# Mutating an antibody Fv against the helical face of CowN

A phenylalanine near the C-terminus stood out at this site on CowN, the N(2)-fixation sustaining protein from Campylobacterales. It sat on a helix among charged residues, and both chains of the starting antibody Fv gathered around its ring. All structures and binding outcomes here were computed from models of the interface, not measured.

Target sequence: MSSIFINKGVEMMESEKSGGMDRYVTFERIDCFKNAHEVVSNALRVLEANPEMKNPFWEKFCSKIPDSFYSYTPQEDLLYLVCANVFYLEELFDEAEDEEGQAIMSRCEFECC

Starting Fv: VH: QVQLVQSGAEVRKPGASVKVSCKASGDTSSKSFISWVRQAPGQGLEWMGSISSDSGRIAYAQKFQGRVTITADESTSTAYMELSSLRSEDTAIYYCARLKYSLRAYDSWGKGTLVTVSS VL: DIQMTQSPSTLSASIGDRVTITCRASEGIFKRLAWYQQKPGKAPKLLIYKASKLNSGAPSRFSGSGSGTDFTLTISSLQPDDFATYYCQQSLSLSYTFGGGTKLEIK

Here is the predicted structure of the unmutated complex.
Amino acid sequence: MSSIFINKGVEMMESEKSGGMDRYVTFERIDCFKNAHEVVSNALRVLEANPEMKNPFWEKFCSKIPDSFYSYTPQEDLLYLVCANVFYLEELFDEAEDEEGQAIMSRCEFECC
Amino acid sequence: QVQLVQSGAEVRKPGASVKVSCKASGDTSSKSFISWVRQAPGQGLEWMGSISSDSGRIAYAQKFQGRVTITADESTSTAYMELSSLRSEDTAIYYCARLKYSLRAYDSWGKGTLVTVSS
Amino acid sequence: DIQMTQSPSTLSASIGDRVTITCRASEGIFKRLAWYQQKPGKAPKLLIYKASKLNSGAPSRFSGSGSGTDFTLTISSLQPDDFATYYCQQSLSLSYTFGGGTKLEIK
């Protein structure tokens, strides 16, 4: 997938600085581990709240959750798990009608995958 | 619901720049992009670029890279789009719209700002 | 970029008709498609998101279907308020490509 999403405002993350505005001049860097962690956290919450949605696919998914998730130690493996399962994760949140999960999954996909 | 209020119509000569504003009000807590989409007379909709309402990250369409600058002021909930080196073919209505992450769609649009570029 | 092809470009229909408008993506986009209605001099308005989900406030006579590359917007019984231009938009790719539009006219 070709990346057309440009993560920069201008030279130095700023582009808009008038007055040294922190929000315009110094954007918070995108933390893709944090985004992926939030996706997986919400998926687990949905599965716990809706046991009838558990199936062999979700059992396998949970078995693949890397140690980096549990220790909150940034590694690329967690993001790879999320990006490989975007469609399934989106369907999970849509079926549960979980707006928070829907929003977090879409944001992670748009910004990190 | 979010409401998007845009600045008024503009007339410019070729070579000039124009800056359009889009003020958001109402339920702005949802994660989203504010996007700029233009529509030339009798033509379809063309995405120009977006800015994230919470992180401030910016994306531009390649066609407009180098001519368009999108900024935002969180304290006033206002996004801006500036288009430089204007040509007559830039005559269009310029919309701001919110792409709501949970819907993956533009659920709210400004009324549009007509920009006319003529000699 | 993902190309979105709408057909027909213009459609004439009478009040009460069932109307179908199609949209084809140049590659699979799952169900990541939205439909918008635009009346002359007005901004577009969201009707359908994620291929088939009716937006809050949109009339229930509108429905969407499809997945992959082929998508359909259907109006079950055309009303006077429905004469407008309709656009599809893919929401898979960050380029946010729109279809060329379908103008629905009174017959």
């Amino acid at each position: 997938m070709s990346s057309i999403f440009i993560n920069k405002g201008v030279e130095m993350m700023e582009s808009e600085k008038s007055g040294g505005m922190d929000r315009y001049v110094t954007f918070e860097r995108i933390d893709c581990f944090k985004n992926a962690h939030e996706v997986v956290s919400n998926a687990l919450r949905v599965l716990e709240a809706n046991p009838e949605m558990k199936n062999p696919f979700w059992e396998k998914f949970c078995s693949k959750i890397p140690d980096s998730f549990y220790s909150y130690t940034p590694q690329e493996d967690l993001l790879y798990l999320v990006c490989a399962n975007v469609f399934y994760l989106e369907e999970l949140f849509d079926e549960a009608e979980d707006e928070e999960g829907q929003a977090i999954m879409s944001r992670c996909e748009f910004e990190c995958c | 619901q979010v409401q998007l209020v845009q600045s008024g119509a503009e007339v410019r000569k070729p070579g000039a720049s124009v800056k359009v504003s889009c003020k958001a009000s109402g339920d702005t807590s949802s994660k989203s992009f504010i996007s700029w989409v233009r529509q030339a007379p009798g033509q379809g909709l063309e995405w120009m670029g977006s800015i994230s309402s919470d992180s401030g990250r910016i994306a531009y369409a390649q066609k407009f890279q180098g001519r368009v600058t999108i900024t935002a002021d969180e304290s006033t909930s206002t996004a801006y789009m500036e288009l430089s080196s204007l040509r007559s073919e830039d005559t269009a209505i310029y919309y701001c719209a919110r792409l709501k992450y949970s819907l993956r769609a533009y659920d709210s649009w400004g009324k549009g700002t007509l920009v006319t570029v003529s000699s | 970029d993902i190309q979105m092809t709408q057909s027909p470009s213009t459609l004439s229909a009478s009040i009460g008709d069932r109307v179908t408008i199609t949209c084809r993506a140049s590659e699979g986009i799952f169900k990541r498609l939205a439909w918008y209605q635009q009346k002359p001099g007005k901004a577009p308005k969201l009707l359908i998101y994620k291929a088939s989900k009716l937006n809050s406030g949109a009339p229930s006579r509108f429905s969407g279907s499809g997945s992959g590359t082929d998508f359909t917007l259907t109006i079950s019984s055309l009303q006077p308020d429905d004469f407008a231009t309709y656009y599809c938009q893919q929401s898979l790719s960050l380029s946010y490509t729109f279809g060329g539009g379908t103008k629905l006219e009174i017959k």

Numbering is sequential along each chain and follows no antibody scheme. Binder residues are marked VH or VL, and "the parent" means the best design at the time of each trial.

## CDR-L1 and CDR-H2 beside the target's glutamates

Trial 1 built the VL R32V variant from the starting Fv, and it was predicted to be by far the weaker binder. VL Arg32 in CDR-L1 had formed salt bridges with target Glu90 and Glu109, whereas the variant could not be placed reliably. Short, neutral valine cannot span those carboxylates, which probably explains the loss.

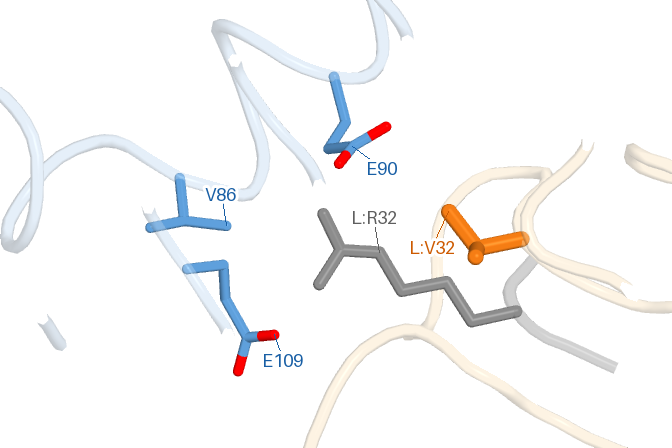
VL R32V near target Val86, Glu90 and Glu109, with the old side chain gray, the new one orange and target residues blue. The close-ups each come from a single predicted structure, whose polar contacts are dashed; the text counts only contacts that most of the models share.

In trial 2, VH S52I likely made the Fv a tighter binder, and the variant became the parent. Serine and isoleucine both only grazed target Glu111 from CDR-H2, so the local contact explained little. The pose shifted, however: VH Ala24 settled against target Ile4 and Phe5, VH Thr28 hydrogen-bonded to the backbone of target Ser2, and VH Leu99 left target Phe110. The benefit may have come from this rearrangement.

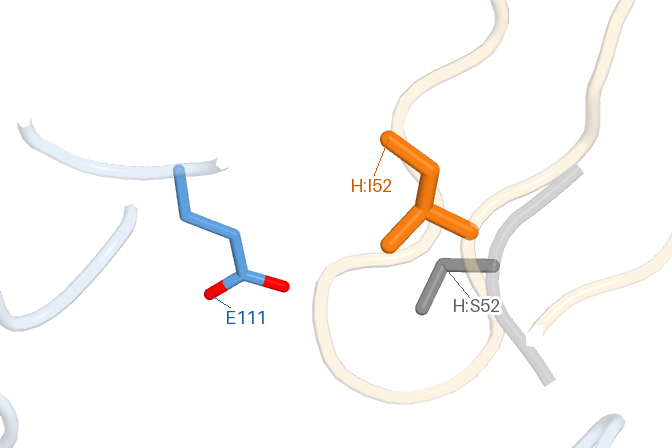
VH S52I beside target Glu111, with the old binder laid onto the new pose.

## CDR-H3 along the helix

For trial 3's VH S102Y variant, the interface was predicted to bind far worse. VH Ser102 had nestled against target Gln102 and Ala103, and with tyrosine no dependable pose emerged. A spot this close to the helix probably had no room for an aromatic ring.

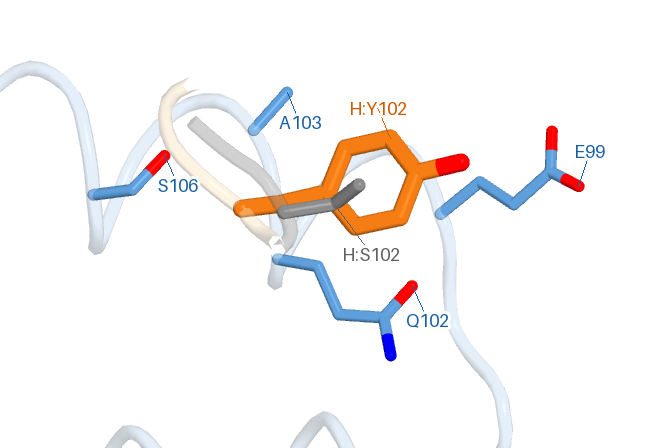
VH S102Y with target Glu99, Gln102, Ala103 and Ser106.

Introduced into the parent in trial 4, VH K100P produced a large loss in modelled binding. VH Lys100 had made a salt bridge with target Glu99, and the variant had no trustworthy placement. Proline removes the charge, but it also restricts the backbone and could have distorted CDR-H3. This mutation could not separate the two effects.

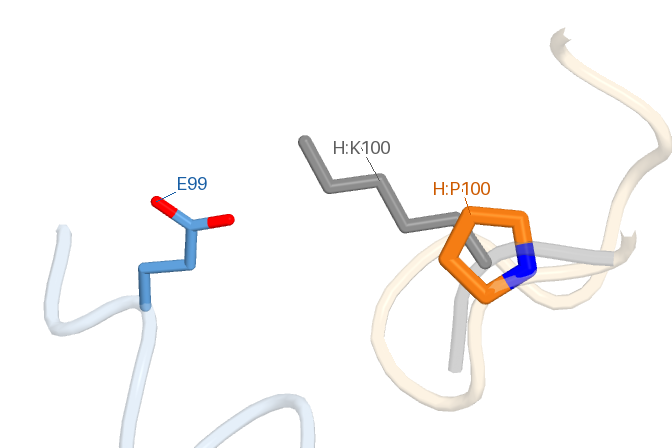
VH K100P near target Glu99, with the variant laid onto the earlier design's pose.

## The flanks: target Phe87, Ile30 and Asp94

After VL F30I in trial 5, the predicted affinity was about the same, so the parent stayed. Isoleucine rested on target Phe87 as the CDR-L1 phenylalanine had, suggesting that this contact did not require a second ring. Elsewhere, VH Ile34 lost target Ile4 and VH Ser53 lost target Ile4 and Phe5, at no evident net cost.

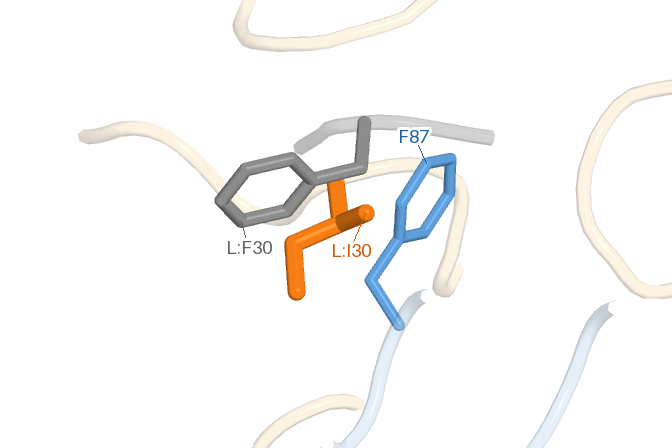
VL F30I beside target Phe87.

In trial 6, variant VH S55G behaved in the model as a compromised binder. VH Ser55 in CDR-H2 had leaned on target Ile30, while glycine merely brushed the target loop at Glu28, Arg29 and Ile30. Even a small side chain apparently supplied useful packing, and glycine may also have loosened the CDR.

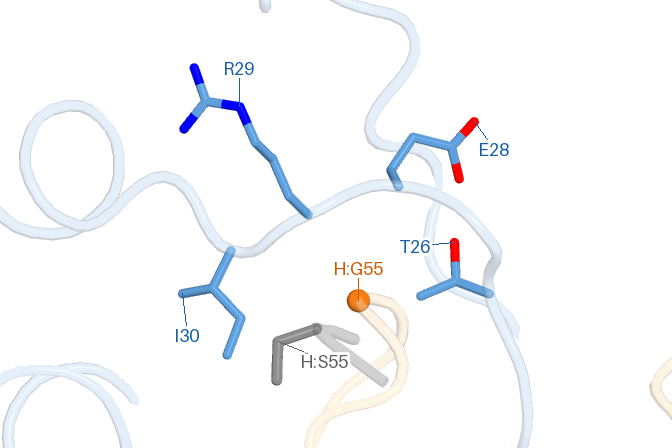
VH S55G with target Thr26, Glu28, Arg29 and Ile30, with the old binder laid onto the new pose.

Trial 7 built VL K50H from the parent, giving a much weaker predicted binder. In the parent, VL Lys50 of CDR-L2 paired with target Glu90 and Asp94; with histidine, the complex had no convincing arrangement. Histidine is shorter and mostly uncharged at neutral pH, so it was probably a poor partner for this acidic patch.

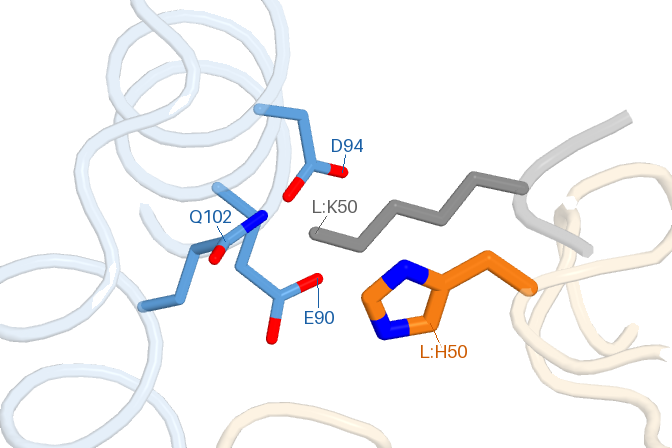
VL K50H with target Glu90, Asp94 and Gln102.

## CDR-H3 at target Glu109 and Phe110

In trial 8, VH R104M likely made the Fv a looser binder than the parent. VH Arg104 had lain against target Ser106 and Phe110 while forming a salt bridge with Glu109. Methionine only skimmed target Glu90 and Ser106. The pose moved, adding packing of VL Lys50 on target Asp94 and VL Leu92 on target Phe87, but detaching VH Ala24 and Thr28 from the target's N-terminus. The new packing apparently did not cover the losses.

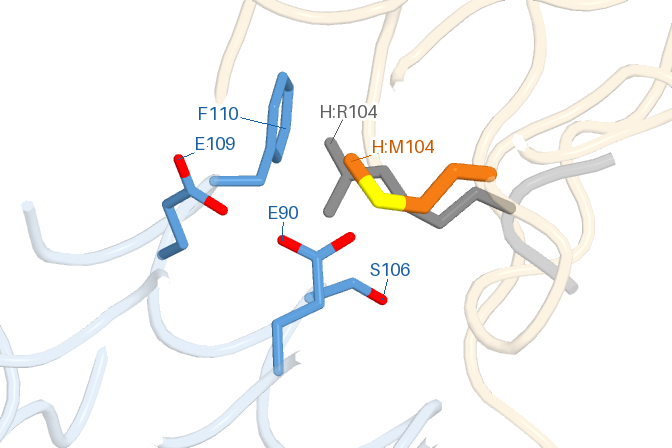
VH R104M with target Glu90, Ser106, Glu109 and Phe110.

For the VH R104K variant in trial 9, the computed interface bound far worse than the parent's. Lysine kept the charge that had paired with target Glu109, yet yielded no reliable pose. Charge alone therefore seemed insufficient. Arginine's longer reach and flat guanidinium group may have let it pair and pack at once.

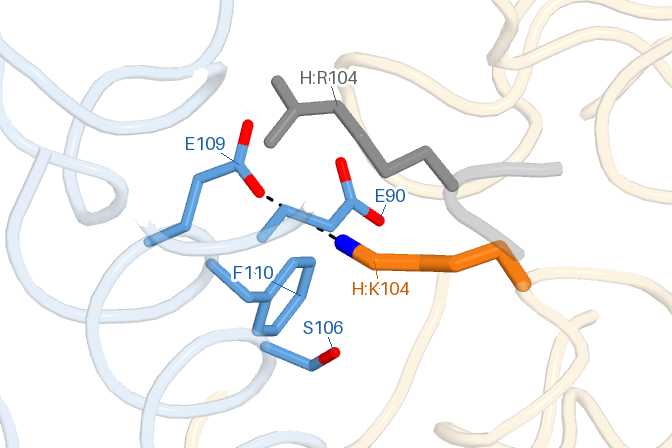
VH R104K with target Glu90, Ser106, Glu109 and Phe110.

## CDR-L1 at target Phe87, CDR-H2 at the C-terminus

Introduced in trial 10, VL F30R produced a gain in predicted binding and joined VH S52I in the parent. Arginine still lay against target Phe87, as phenylalanine and isoleucine had. Elsewhere, VH Glu74 met target Asn7, VH Arg57 left target Ile30, and VL Lys50 lost its salt bridge to target Glu90. Arginine can cover a ring while adding positive charge near an acidic surface, a plausible advantage, although it formed no salt bridge here.

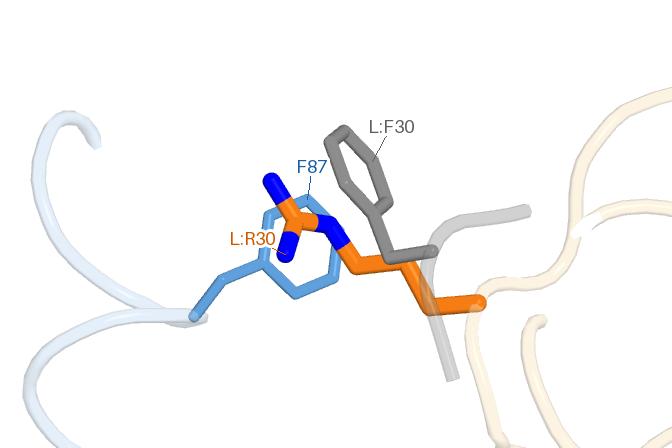
VL F30R beside target Phe87.

After VH R57K in trial 11, the expected affinity was higher, and this mutation was carried forward too. VH Arg57 had contacted target Phe27 and hydrogen-bonded to the backbone of target Phe110. Lysine bonded to the backbones of both target Phe110 and Glu111, and also rested against Glu111. As the pose shifted, VH Ile52 reached target Phe110, while VH Lys31 lost a salt bridge to target Glu100 and its packing against target Ala103 and Ile104. The end of a helix exposes backbone carbonyls, which may have suited lysine's compact ammonium group.

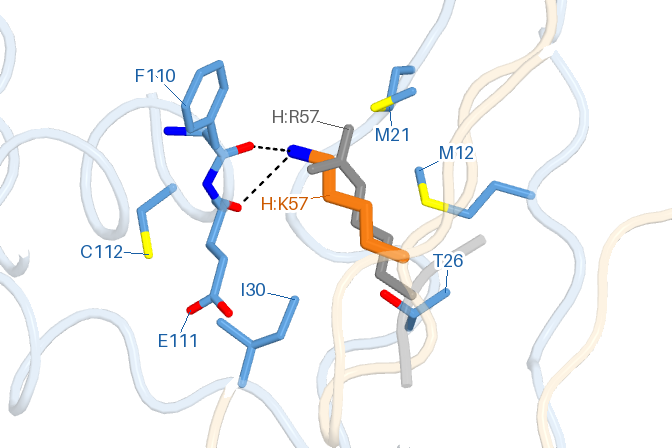
VH R57K with target Met12, Met21, Thr26, Ile30, Phe110, Glu111 and Cys112.

## The outer edges of CDR-H2 and CDR-L2

In trial 12, variant VH A59N behaved in the model as roughly equivalent to the parent and was not kept. Neither alanine nor asparagine held a steady contact with the target, which fit that result. The pose shifted and VH Ile52 slipped off target Phe110 without an apparent penalty.

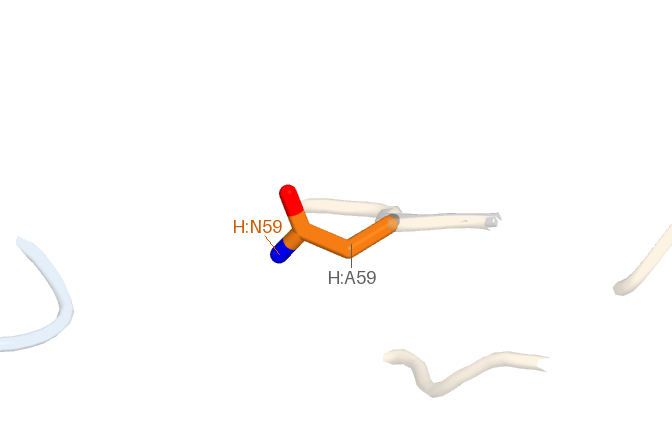
VH A59N, with the old binder laid onto the new pose and no target residue close enough to draw.

Trial 13 built VL K53R, which was predicted to be neither stronger nor weaker, leaving the parent unchanged. VL Lys53 had no stable target partner, whereas arginine touched target Asp94 and hydrogen-bonded to its backbone. In the shifted pose, though, VL Leu92 lost target Phe87, so the gain and loss may have cancelled.

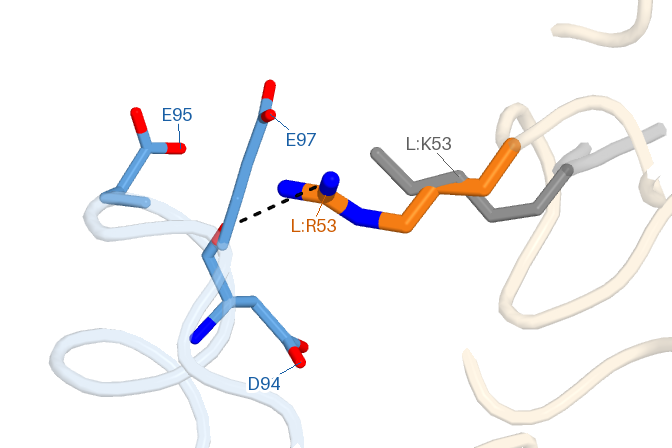
VL K53R with target Asp94, Glu95 and Glu97.

## The CDR3 loops against the target's phenylalanines

In trial 14, VH R104L likely made the Fv a much looser binder. Leucine preserved the packing against target Phe110 but lost the salt bridge to Glu109. The pose also moved, costing VL Arg32 its contact with target Phe87 and VL Tyr96 its contact with target Phe110. Together with methionine and lysine, this suggested that neither hydrophobic bulk nor charge alone could replace arginine. The contacts did not settle why methionine suffered least.

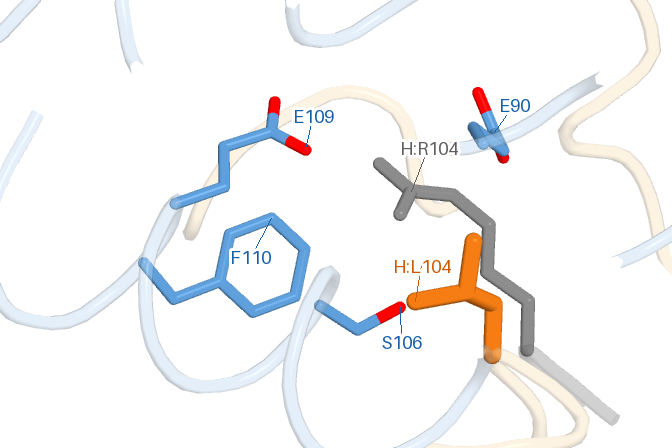
VH R104L with target Glu90, Ser106, Glu109 and Phe110.

For trial 15's VL L92F variant, the interface was predicted to bind no differently, and the parent stayed. Both leucine and phenylalanine sat against target Phe87 from CDR-L3. The pose shifted and VH Ile52 lost target Phe110, so the larger ring seemed to be accommodated without net benefit.

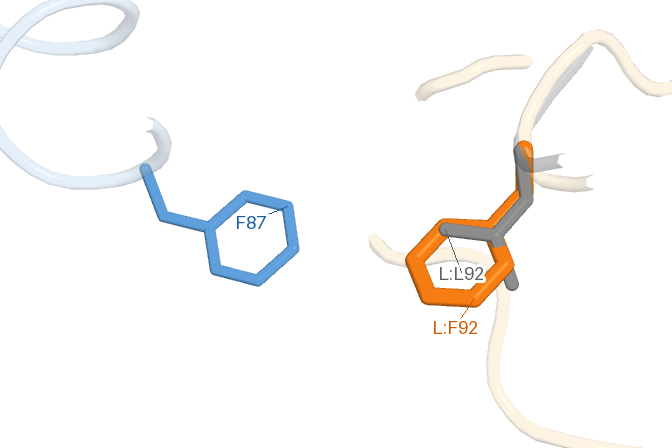
VL L92F beside target Phe87, with the old binder laid onto the new pose.

## The whole interface

The best design overall carried VH S52I, VH R57K and VL F30R. It was predicted to bind far better than the starting Fv, with a confidently modelled interface.

Final Fv: VH: QVQLVQSGAEVRKPGASVKVSCKASGDTSSKSFISWVRQAPGQGLEWMGSIISDSGKIAYAQKFQGRVTITADESTSTAYMELSSLRSEDTAIYYCARLKYSLRAYDSWGKGTLVTVSS VL: DIQMTQSPSTLSASIGDRVTITCRASEGIRKRLAWYQQKPGKAPKLLIYKASKLNSGAPSRFSGSGSGTDFTLTISSLQPDDFATYYCQQSLSLSYTFGGGTKLEIK

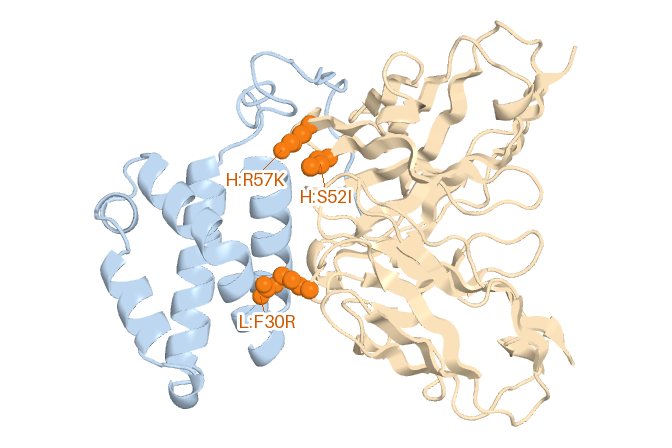
The whole final complex, with the target pale blue, the binder pale orange and side chains that differ from the start as orange spheres.

The predictions favored a binder that met CowN's acidic residues with long, positive side chains: VL Arg32 at target Glu90 and Glu109, VL Lys50 at target Asp94, and specifically arginine at VH 104 for target Glu109 and Phe110. In the final model, target Phe110 was also surrounded by VH Phe33, Ile52, Leu99 and Tyr101 and by VL Leu94 and Tyr96, though of these only VH 52 was varied. On the flanks, the models preferred arginine at VL 30 against target Phe87 and lysine at VH 57 against the target's C-terminal backbone, while VL 92 accepted leucine or phenylalanine.

They also favored keeping the small serines at VH 55 and VH 102, avoiding glycine at the former, tyrosine at the latter and proline at VH 100. Above all, they argued against trading the salt-bridging residues for neutral ones. Arginine and lysine were not reliably interchangeable: swapping them was predicted to help at VH 57, change little at VL 53 and do severe harm at VH 104.